Interviewer: The target is a BrnT family toxin: MSGGADTKLEWDQAKAETNEAKHGVSFERARASEFDTALIVEDDRADYGETRLVAIGLIGSRVHVIVYTERGDTCRVISLRKANRREIDIYVQSF

The starting nanobody, numbered sequentially along its chain, is: QVQLVESGGGSVQAGGSLRLSCAASGKTSSRYVYGWFRQAPGKEREGVAALRREDGSTYYADSVKGRFTVSLDNAKNTVYLQMNSLKPEDTALYYCAAGYVSGILWLHPGQYSYWGQGTQVTVSA

A model of the two together, with the target as the first chain:
């Protein structure tokens, strides 16, 4: 497990089920995310309630995209999927 | 959503000092790292110094250690770069940047989400 043991994750279970049906990835996989080397950007589209964050980074040997929000010391997962080719290229080029 | 405005640049003779300011506004986060970068004509943008807001940790390029100091005024939401013992090779356009960046990646410009437009520093021999 990466250093994510100190990061608390939460999610809505109905959303997790929808995400898994759509993308084939369980939100539980987010617990293995390598946040220390992820590219994290803010999603600046209009959302007046909470700032959305996009982490592009490794879970195991595959680059994934996690959309989440911060709530205190907790990250609330909104979606999780494998990265496409363009996103993998962006991740690599950020170094 | 976050705007960064640099100021304090100018011309100075070698051995002199300047203090750069970066005023941050908008929806900032206590988890941001603020970085100072510089770019001389014909050269790549390079990391100079950074500060993690959450715990005050600071990071410096070897070329500026002992001469430059990065600091933060939380009340004014302003990051400073105190530049002492300036050399002609410090001449560059200096940028402030901010984002969710780990300390080990502080020097990588591609890791920062927000950028100012830069302030020019010119050091004469």
């Amino acid at each position: 497990m990466s250093g994510g043991a100190d990061t608390k994750l939460e999610w809505d279970q109905a959303k997790a089920e929808t995400n898994e049906a759509k993308h084939g990835v369980s939100f539980e996989r987010a617990r293995a995310s390598e946040f220390d080397t992820a590219l994290i950007v803010e999603d600046d589209r209009a959302d007046y309630g909470e700032t959305r964050l996009v982490a592009i980074g490794l879970i195991g040997s595959r680059v994934h995209v996690i959309v989440y929000t911060e709530r205190g010391d907790t990250c609330r997962v909104i979606s999780l999927r494998k990265a496409n080719r363009r996103e993998i290229d962006i991740y690599v080029q950020s170094f | 959503q976050v705007q960064l405005v640099e100021s304090g640049g100018g011309s100075v003779q070698a051995g002199g000092s300047l203090r750069l300011s970066c005023a941050a506004s908008g929806k900032t986060s206590s988890r941001y790292v603020y970085g100072w970068f510089r770019q001389a004509p014909g050269k790549e943008r390079e990391g100079v110094a950074a500060l993690r807001r959450e715990d005050g940790s600071t990071y410096y390029a070897d070329s500026v250690k002992g001469r430059f100091t990065v600091s933060l005024d939380n009340a004014k939401n302003t990051v400073y770069l105190q530049m002492n013992s300036l050399k002609p090779e410090d001449t560059a356009l200096y940028y402030c940047a901010a984002g969710y960046v780990s300390g080990i990646l502080w020097l990588h410009p591609g890791q920062y989400s927000y950028w100012g437009q830069g302030t020019q520093v010119t050091v004469s021999a």

Designer: All structures and binding effects here are computed predictions, not measurements.

Interviewer: What do K27H and Y100E do to the nanobody?

Designer: K27, in CDR1, hydrogen-bonds to target T51, while Y100, in CDR3, rests against target I40, E42 and L53. Predicted binding is much weaker, with no reliable placement. Glutamate probably suits neither the hydrophobic pair nor acidic E42, though K27H may contribute.

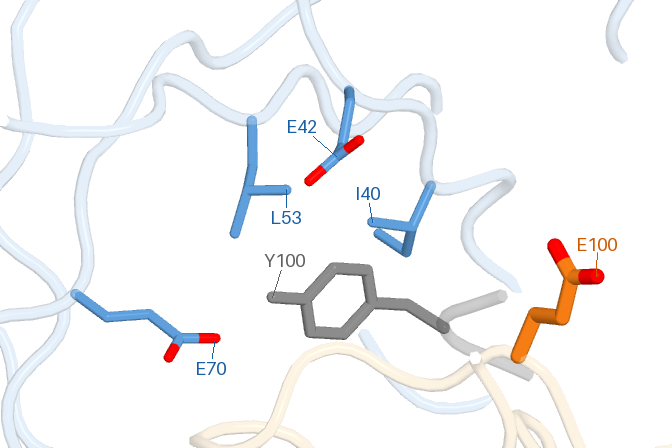
Y100E beside target I40, E42, L53 and E70, with the old side chain gray, the new one orange and target residues blue. In every panel, a dashed line is a polar contact in that particular model; the description keeps to bonds found in a majority of the models.

Interviewer: What about L105F with H108R, both in CDR3?

Designer: L105 lies against target T37 and F95, and H108 against F95. The variant underperforms in silico. F105 keeps leucine's partners and S102 gains a hydrogen bond to the target's A38 backbone, but R108 makes no lasting contact. Losing the ring against F95 may be the cost.

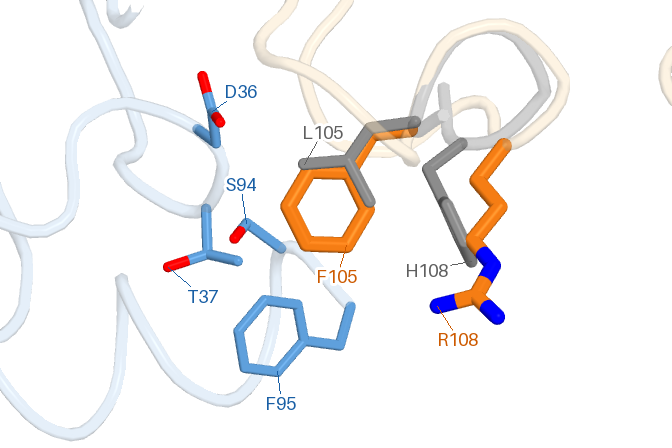
L105F and H108R with target D36, T37, S94 and F95.

Interviewer: And Y100F with Y114W?

Designer: Y100 covers target I40, E42 and L53, and Y114, in CDR3, hydrogen-bonds to E42. The modelled interface deteriorates sharply, leaving no trustworthy arrangement. Both positions stay aromatic but lose a hydroxyl, so a ring alone may not suffice near E42.

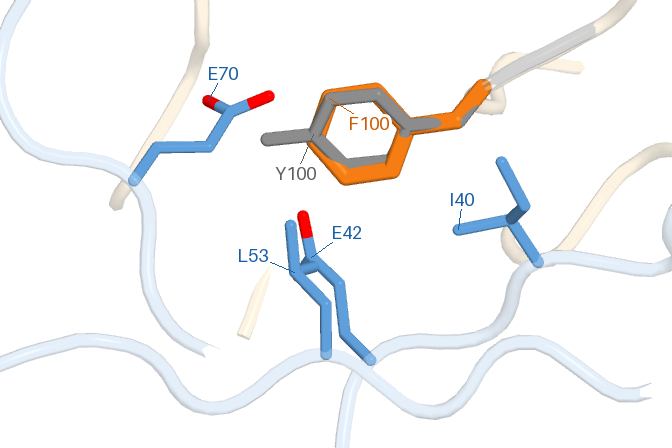
Y100F, overlaid on the reference pose, with target I40, E42, L53 and E70.

Interviewer: How does Y100M fare with G110Q?

Designer: Y100 sits on that same patch, while G110, in CDR3, only grazes target L39 and S94. The pair is predicted to destabilize the complex greatly, and the binding mode becomes uncertain. Flexible methionine may be a poor replacement for a flat ring, or glutamine may disturb the loop.

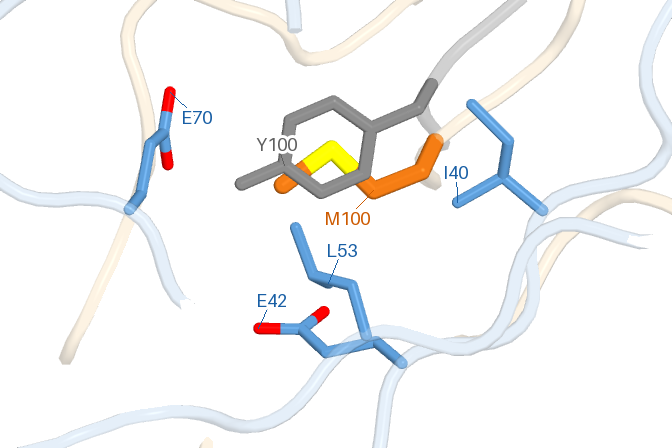
Y100M with target I40, E42, L53 and E70.

Interviewer: Suppose we make Y32R and Y114P.

Designer: Both tyrosines hydrogen-bond to target E42, and Y32, in CDR1, also leans on it. Predicted binding is far weaker, without a dependable pose. Arginine could in principle pair with E42, but proline cannot donate a hydrogen bond and may distort CDR3.

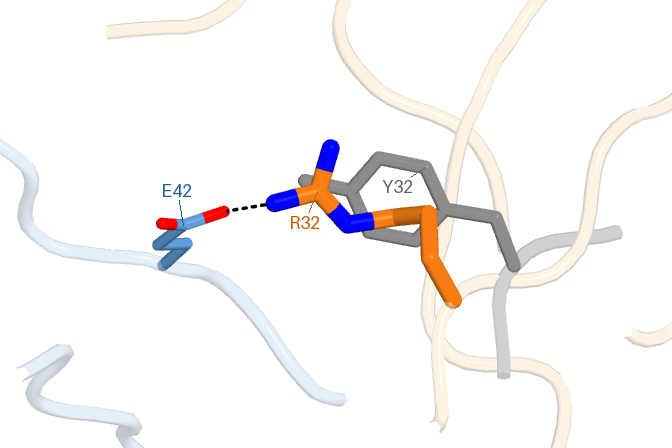
Y32R beside target E42.

Interviewer: What happens with R31Q and Y100F?

Designer: R31, in CDR1, lies along target E70 and forms a salt bridge with it; Y100 meets I40, E42 and L53. This variant underperforms badly in silico and finds no convincing placement. Losing the charge pair is a plausible cause, inseparable here from losing the hydroxyl.

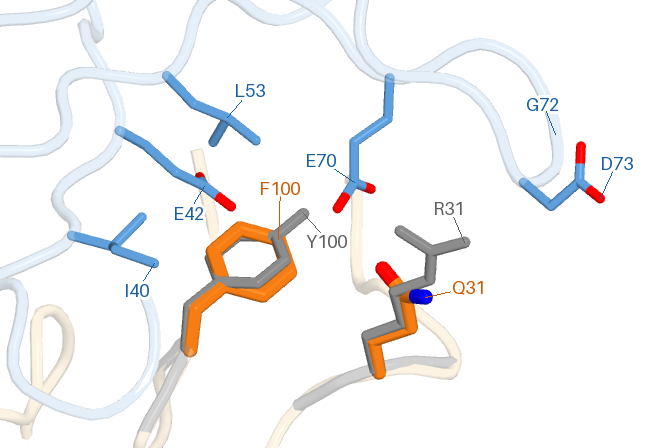
R31Q and Y100F, overlaid on the reference pose, with target I40, E42, L53, E70, G72 and D73.

Interviewer: And S29Y with S102H?

Designer: S29, in CDR1, has no regular partner, while S102, in CDR3, hydrogen-bonds to the backbone of target D36. The modelled interface deteriorates severely, and no pose is credible. Histidine may be too large to sit so near the target's backbone, although the added tyrosine could also interfere.

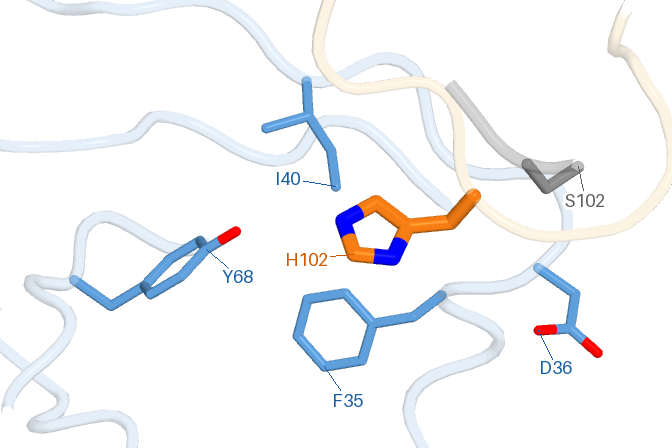
S102H with target F35, D36, I40 and Y68.

Interviewer: What do H108T and Q111M do?

Designer: H108 touches target F95, and Q111, also in CDR3, hydrogen-bonds to target S94. Together they are predicted to stabilize the complex, so this variant becomes the reference. T108 still meets F95, so a ring is not essential there. M111 spreads over L39, S94 and F95, and S102 gains hydrogen bonds to the target backbone at F35 and A38. Hydrophobic coverage plausibly outweighs the lost bond to S94.

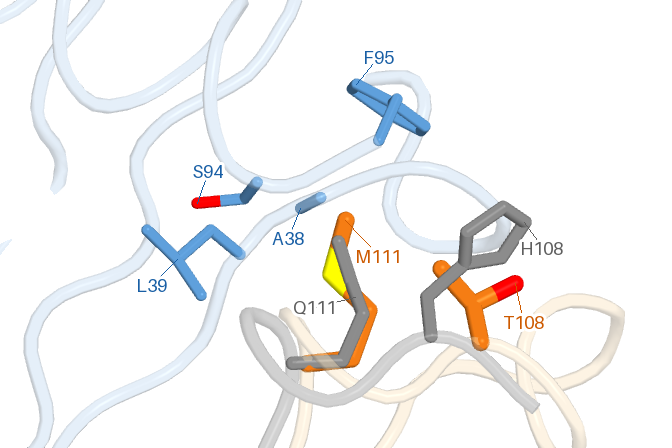
H108T and Q111M with target A38, L39, S94 and F95.

Interviewer: From there, what about S102V and I104L?

Designer: S102 bonds to the backbone of target F35 and A38 and touches D36; I104, further along CDR3, rests on T37. Predicted binding is much weaker. V102 lies against I40 instead, and L104 has no persistent contact. Valine lacks a hydroxyl for those backbone bonds, and leucine's different branching may fit T37 less well.

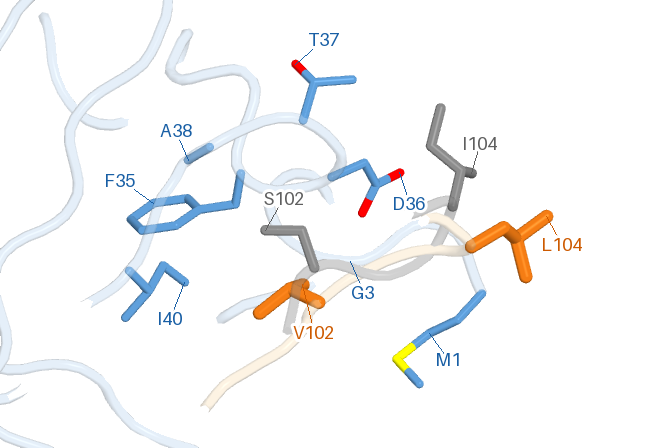
S102V and I104L with target F35, D36, T37, A38 and I40.

Interviewer: And Y32D with S113G?

Designer: Y32 contacts and hydrogen-bonds to target E42, while S113, in CDR3, just brushes I40 and V41. The substitutions are predicted to destabilize the complex heavily, leaving its geometry unresolved. Aspartate probably repels E42, and glycine may loosen the loop.

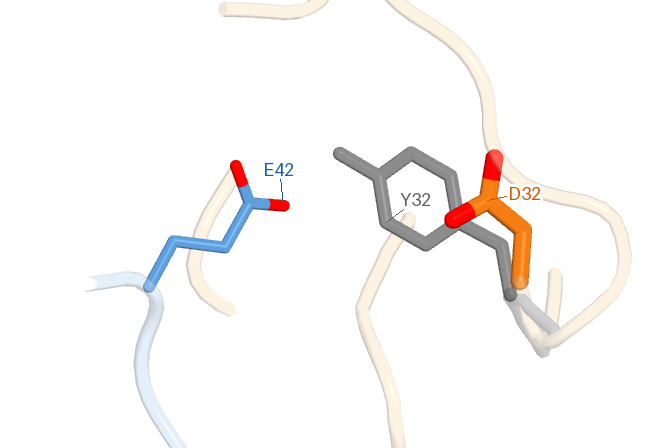
Y32D, overlaid on the reference pose, beside target E42.

Interviewer: How about G103R with L105F?

Designer: G103, in CDR3, scarcely reaches target D36, and L105 sits on T37 and F95. The variant underperforms in silico. R103 lies against D36, forming a salt bridge and a backbone-to-backbone hydrogen bond, while F105 trades T37 for L39. The nanobody shifts, gaining hydrogen bonds to target E70 and D73 but pulling M111 off F95. The new polar contacts apparently do not repay that rearrangement.

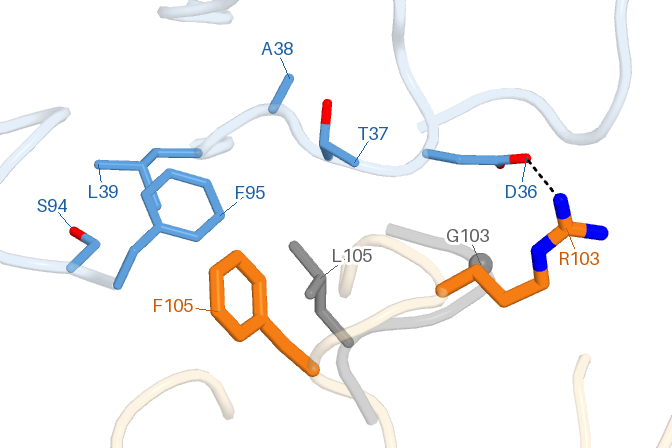
G103R and L105F with target D36, T37, L39 and F95.

Interviewer: What comes of T108R and S113N?

Designer: T108 touches target F95, and S113 skims I40 and V41. The modelled interface deteriorates. R108 stays on F95, N113 bonds to the I40 backbone, and K27 and Y100 bond to target T51 and E42, respectively. S102 exchanges its bonds to F35 and A38 for one to D36. These contacts do not clearly explain the decline.

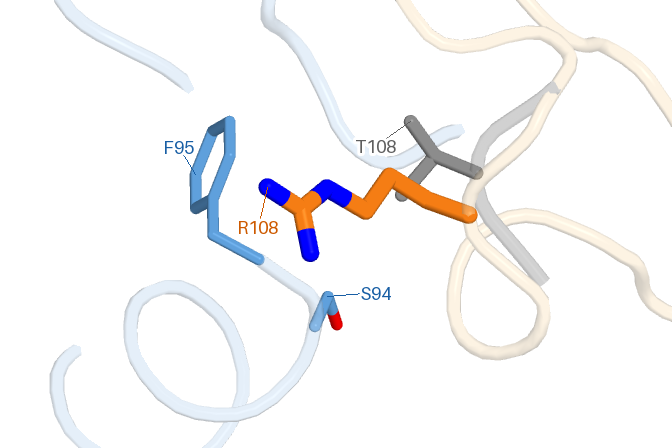
T108R with target S94 and F95.

Interviewer: And R31N with S113D?

Designer: R31 forms its salt bridge with target E70 and, in this reference, bonds to the G72 backbone; S113 lightly touches I40 and V41. Predicted binding is far weaker, with no reliable docking. Removing a positive charge and adding a negative one probably both work against this acidic surface.

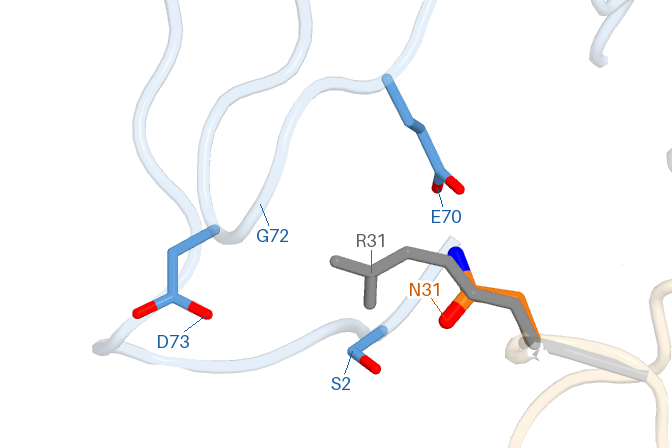
R31N, overlaid on the reference pose, with target S2, E70, G72 and D73.

Interviewer: What about R52S with Y100F?

Designer: R52, in CDR2, has no consistent target contact, while Y100 covers target I40, E42 and L53. The variant underperforms greatly in silico, and its placement is uncertain. Y100F has now accompanied large losses with different partners, suggesting that the hydroxyl matters, though the reference contacts do not show why and the substitution never appears alone.

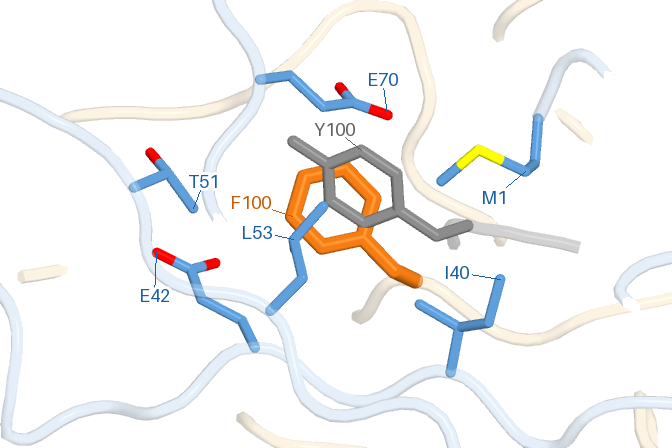
Y100F with target I40, E42, T51, L53 and E70.

Interviewer: Suppose we make G110R and S113R.

Designer: G110 only grazes target L39 and S94, as S113 does I40 and V41. The pair is predicted to destabilize the complex. R110 bonds to the S94 backbone, and R113 bonds to the E42 backbone and forms salt bridges with E42 and D44. The nanobody moves, gaining bonds to E70 and D73, but L105 leaves T37 and M111 leaves S94 and F95. Again, lost packing seems to outweigh added charge pairs.

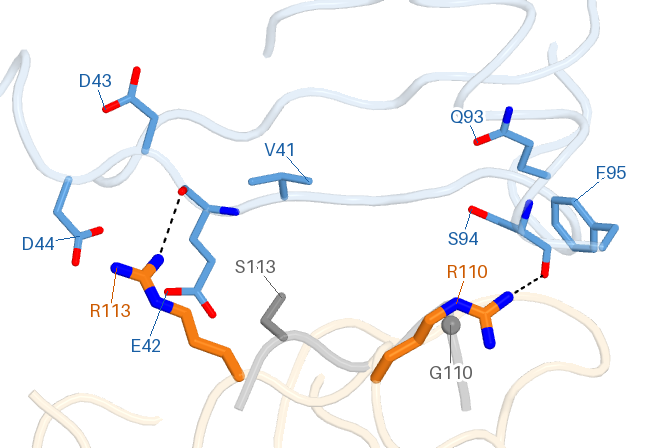
G110R and S113R with target E42, D44, S94 and F95.

Interviewer: And R31Y with R52Y?

Designer: R31 engages target E70 and G72, whereas R52 has no stable partner. The modelled interface deteriorates drastically, with no dependable pose. Tyrosine cannot keep the salt bridge, which fits the other losses involving R31, although R52 could matter indirectly.

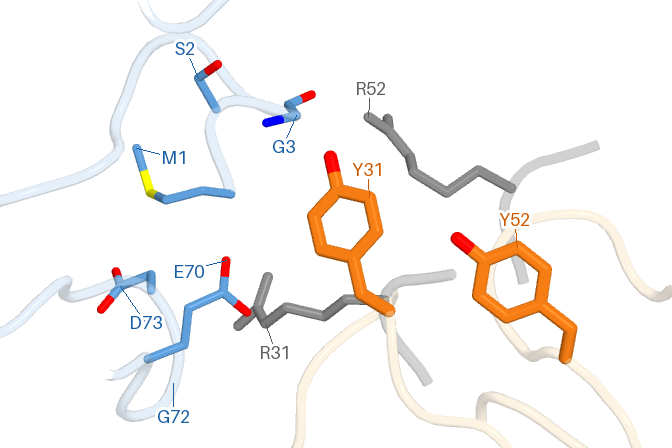
R31Y and R52Y with target M1, S2, E70, G72 and D73.

Interviewer: What do T108F and M111F do?

Designer: T108 meets target F95, and M111 lies across L39, S94 and F95. Predicted binding is stronger, and this becomes the reference. Both rings contact F95, while F111 also keeps L39 and S94 and reaches A38. Elsewhere, R31 adds a salt bridge to target D73, I104 touches D36, and S102 bonds to the D36 backbone in place of F35 and A38. The broad rings probably cover this largely hydrophobic patch more fully, though neither can be credited alone.

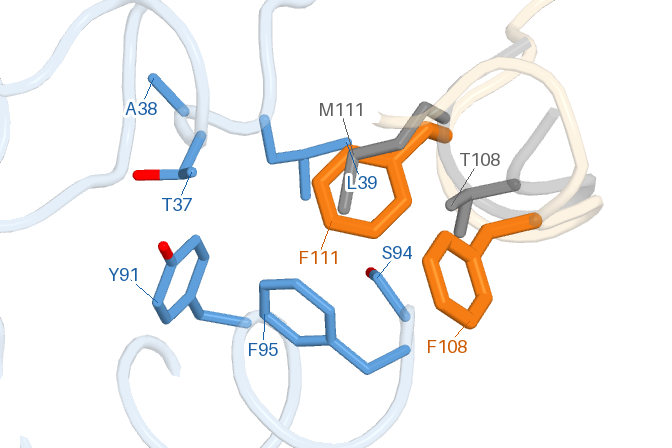
T108F and M111F with target A38, L39, S94 and F95.

Interviewer: How do L105T and G110N fare?

Designer: L105 rests on target T37 and F95, while G110 hardly touches L39 and S94. The variant outperforms in silico and is carried forward as the reference. T105 keeps only T37, N110 settles against S94, and I104 moves from D36 to T37. With phenylalanines already on F95, leucine may be dispensable, and asparagine may add useful contact at the edge.

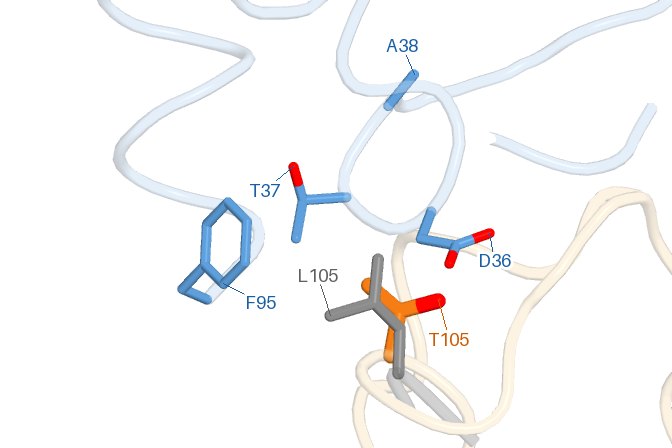
L105T with target D36, T37, A38 and F95.

Interviewer: And F108R with F111S?

Designer: F108 lies on target F95, and F111 spans A38, L39, S94 and F95. Predicted binding is much weaker. R108 retains F95 and hydrogen-bonds to S94 and the A38 backbone, but S111 merely brushes L39 and I40. The new bonds probably cannot replace the lost hydrophobic cover.

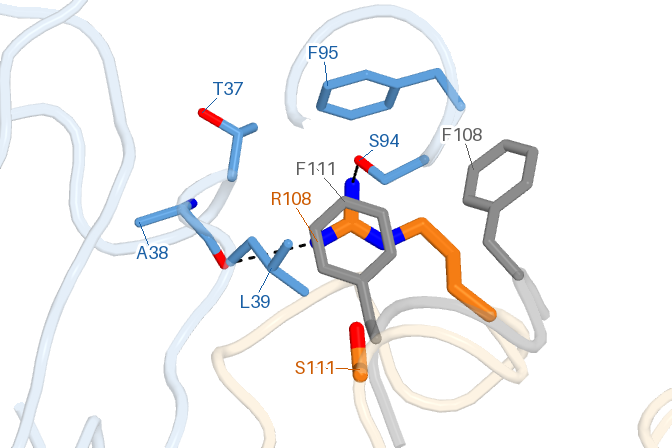
F108R and F111S with target A38, L39, S94 and F95.

Interviewer: Which design comes out best overall?

Designer: The one carrying L105T, H108F, G110N and Q111F relative to the start. Its predicted binding is far stronger, and its interface is modelled with confidence. Its sequence is: QVQLVESGGGSVQAGGSLRLSCAASGKTSSRYVYGWFRQAPGKEREGVAALRREDGSTYYADSVKGRFTVSLDNAKNTVYLQMNSLKPEDTALYYCAAGYVSGITWLFPNFYSYWGQGTQVTVSA

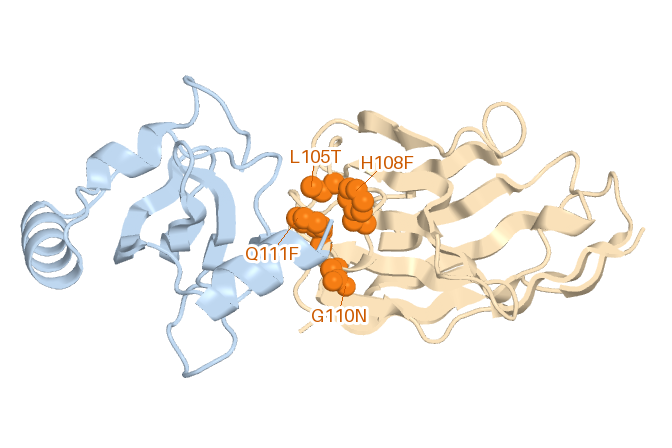
The final complex, with the target pale blue, the nanobody pale orange and side chains that differ from the start as orange spheres.

Interviewer: What does this target want from a binder?

Designer: The predictions favor keeping the contacts on its acidic side: binder R31 against target E70 and D73, Y32 and Y114 hydrogen-bonding to E42, and Y100 over I40, E42 and L53. They also favor a small hydroxyl-bearing residue at binder position 102, near the target's D36 backbone, with I104 and T105 on T37. The gains come around target A38, L39, S94 and F95, where the preferred arrangement is phenylalanine at binder positions 108 and 111 with asparagine at 110.

Because the substitutions come in pairs, individual preferences remain inferences. Still, the predictions argue against acidic residues facing E42, replacing R31, the interface tyrosines or S113, and placing phenylalanine at 105 or arginine at 108. Above all, they disfavor extra salt bridges or hydrogen bonds that come at the expense of hydrophobic packing around target F95.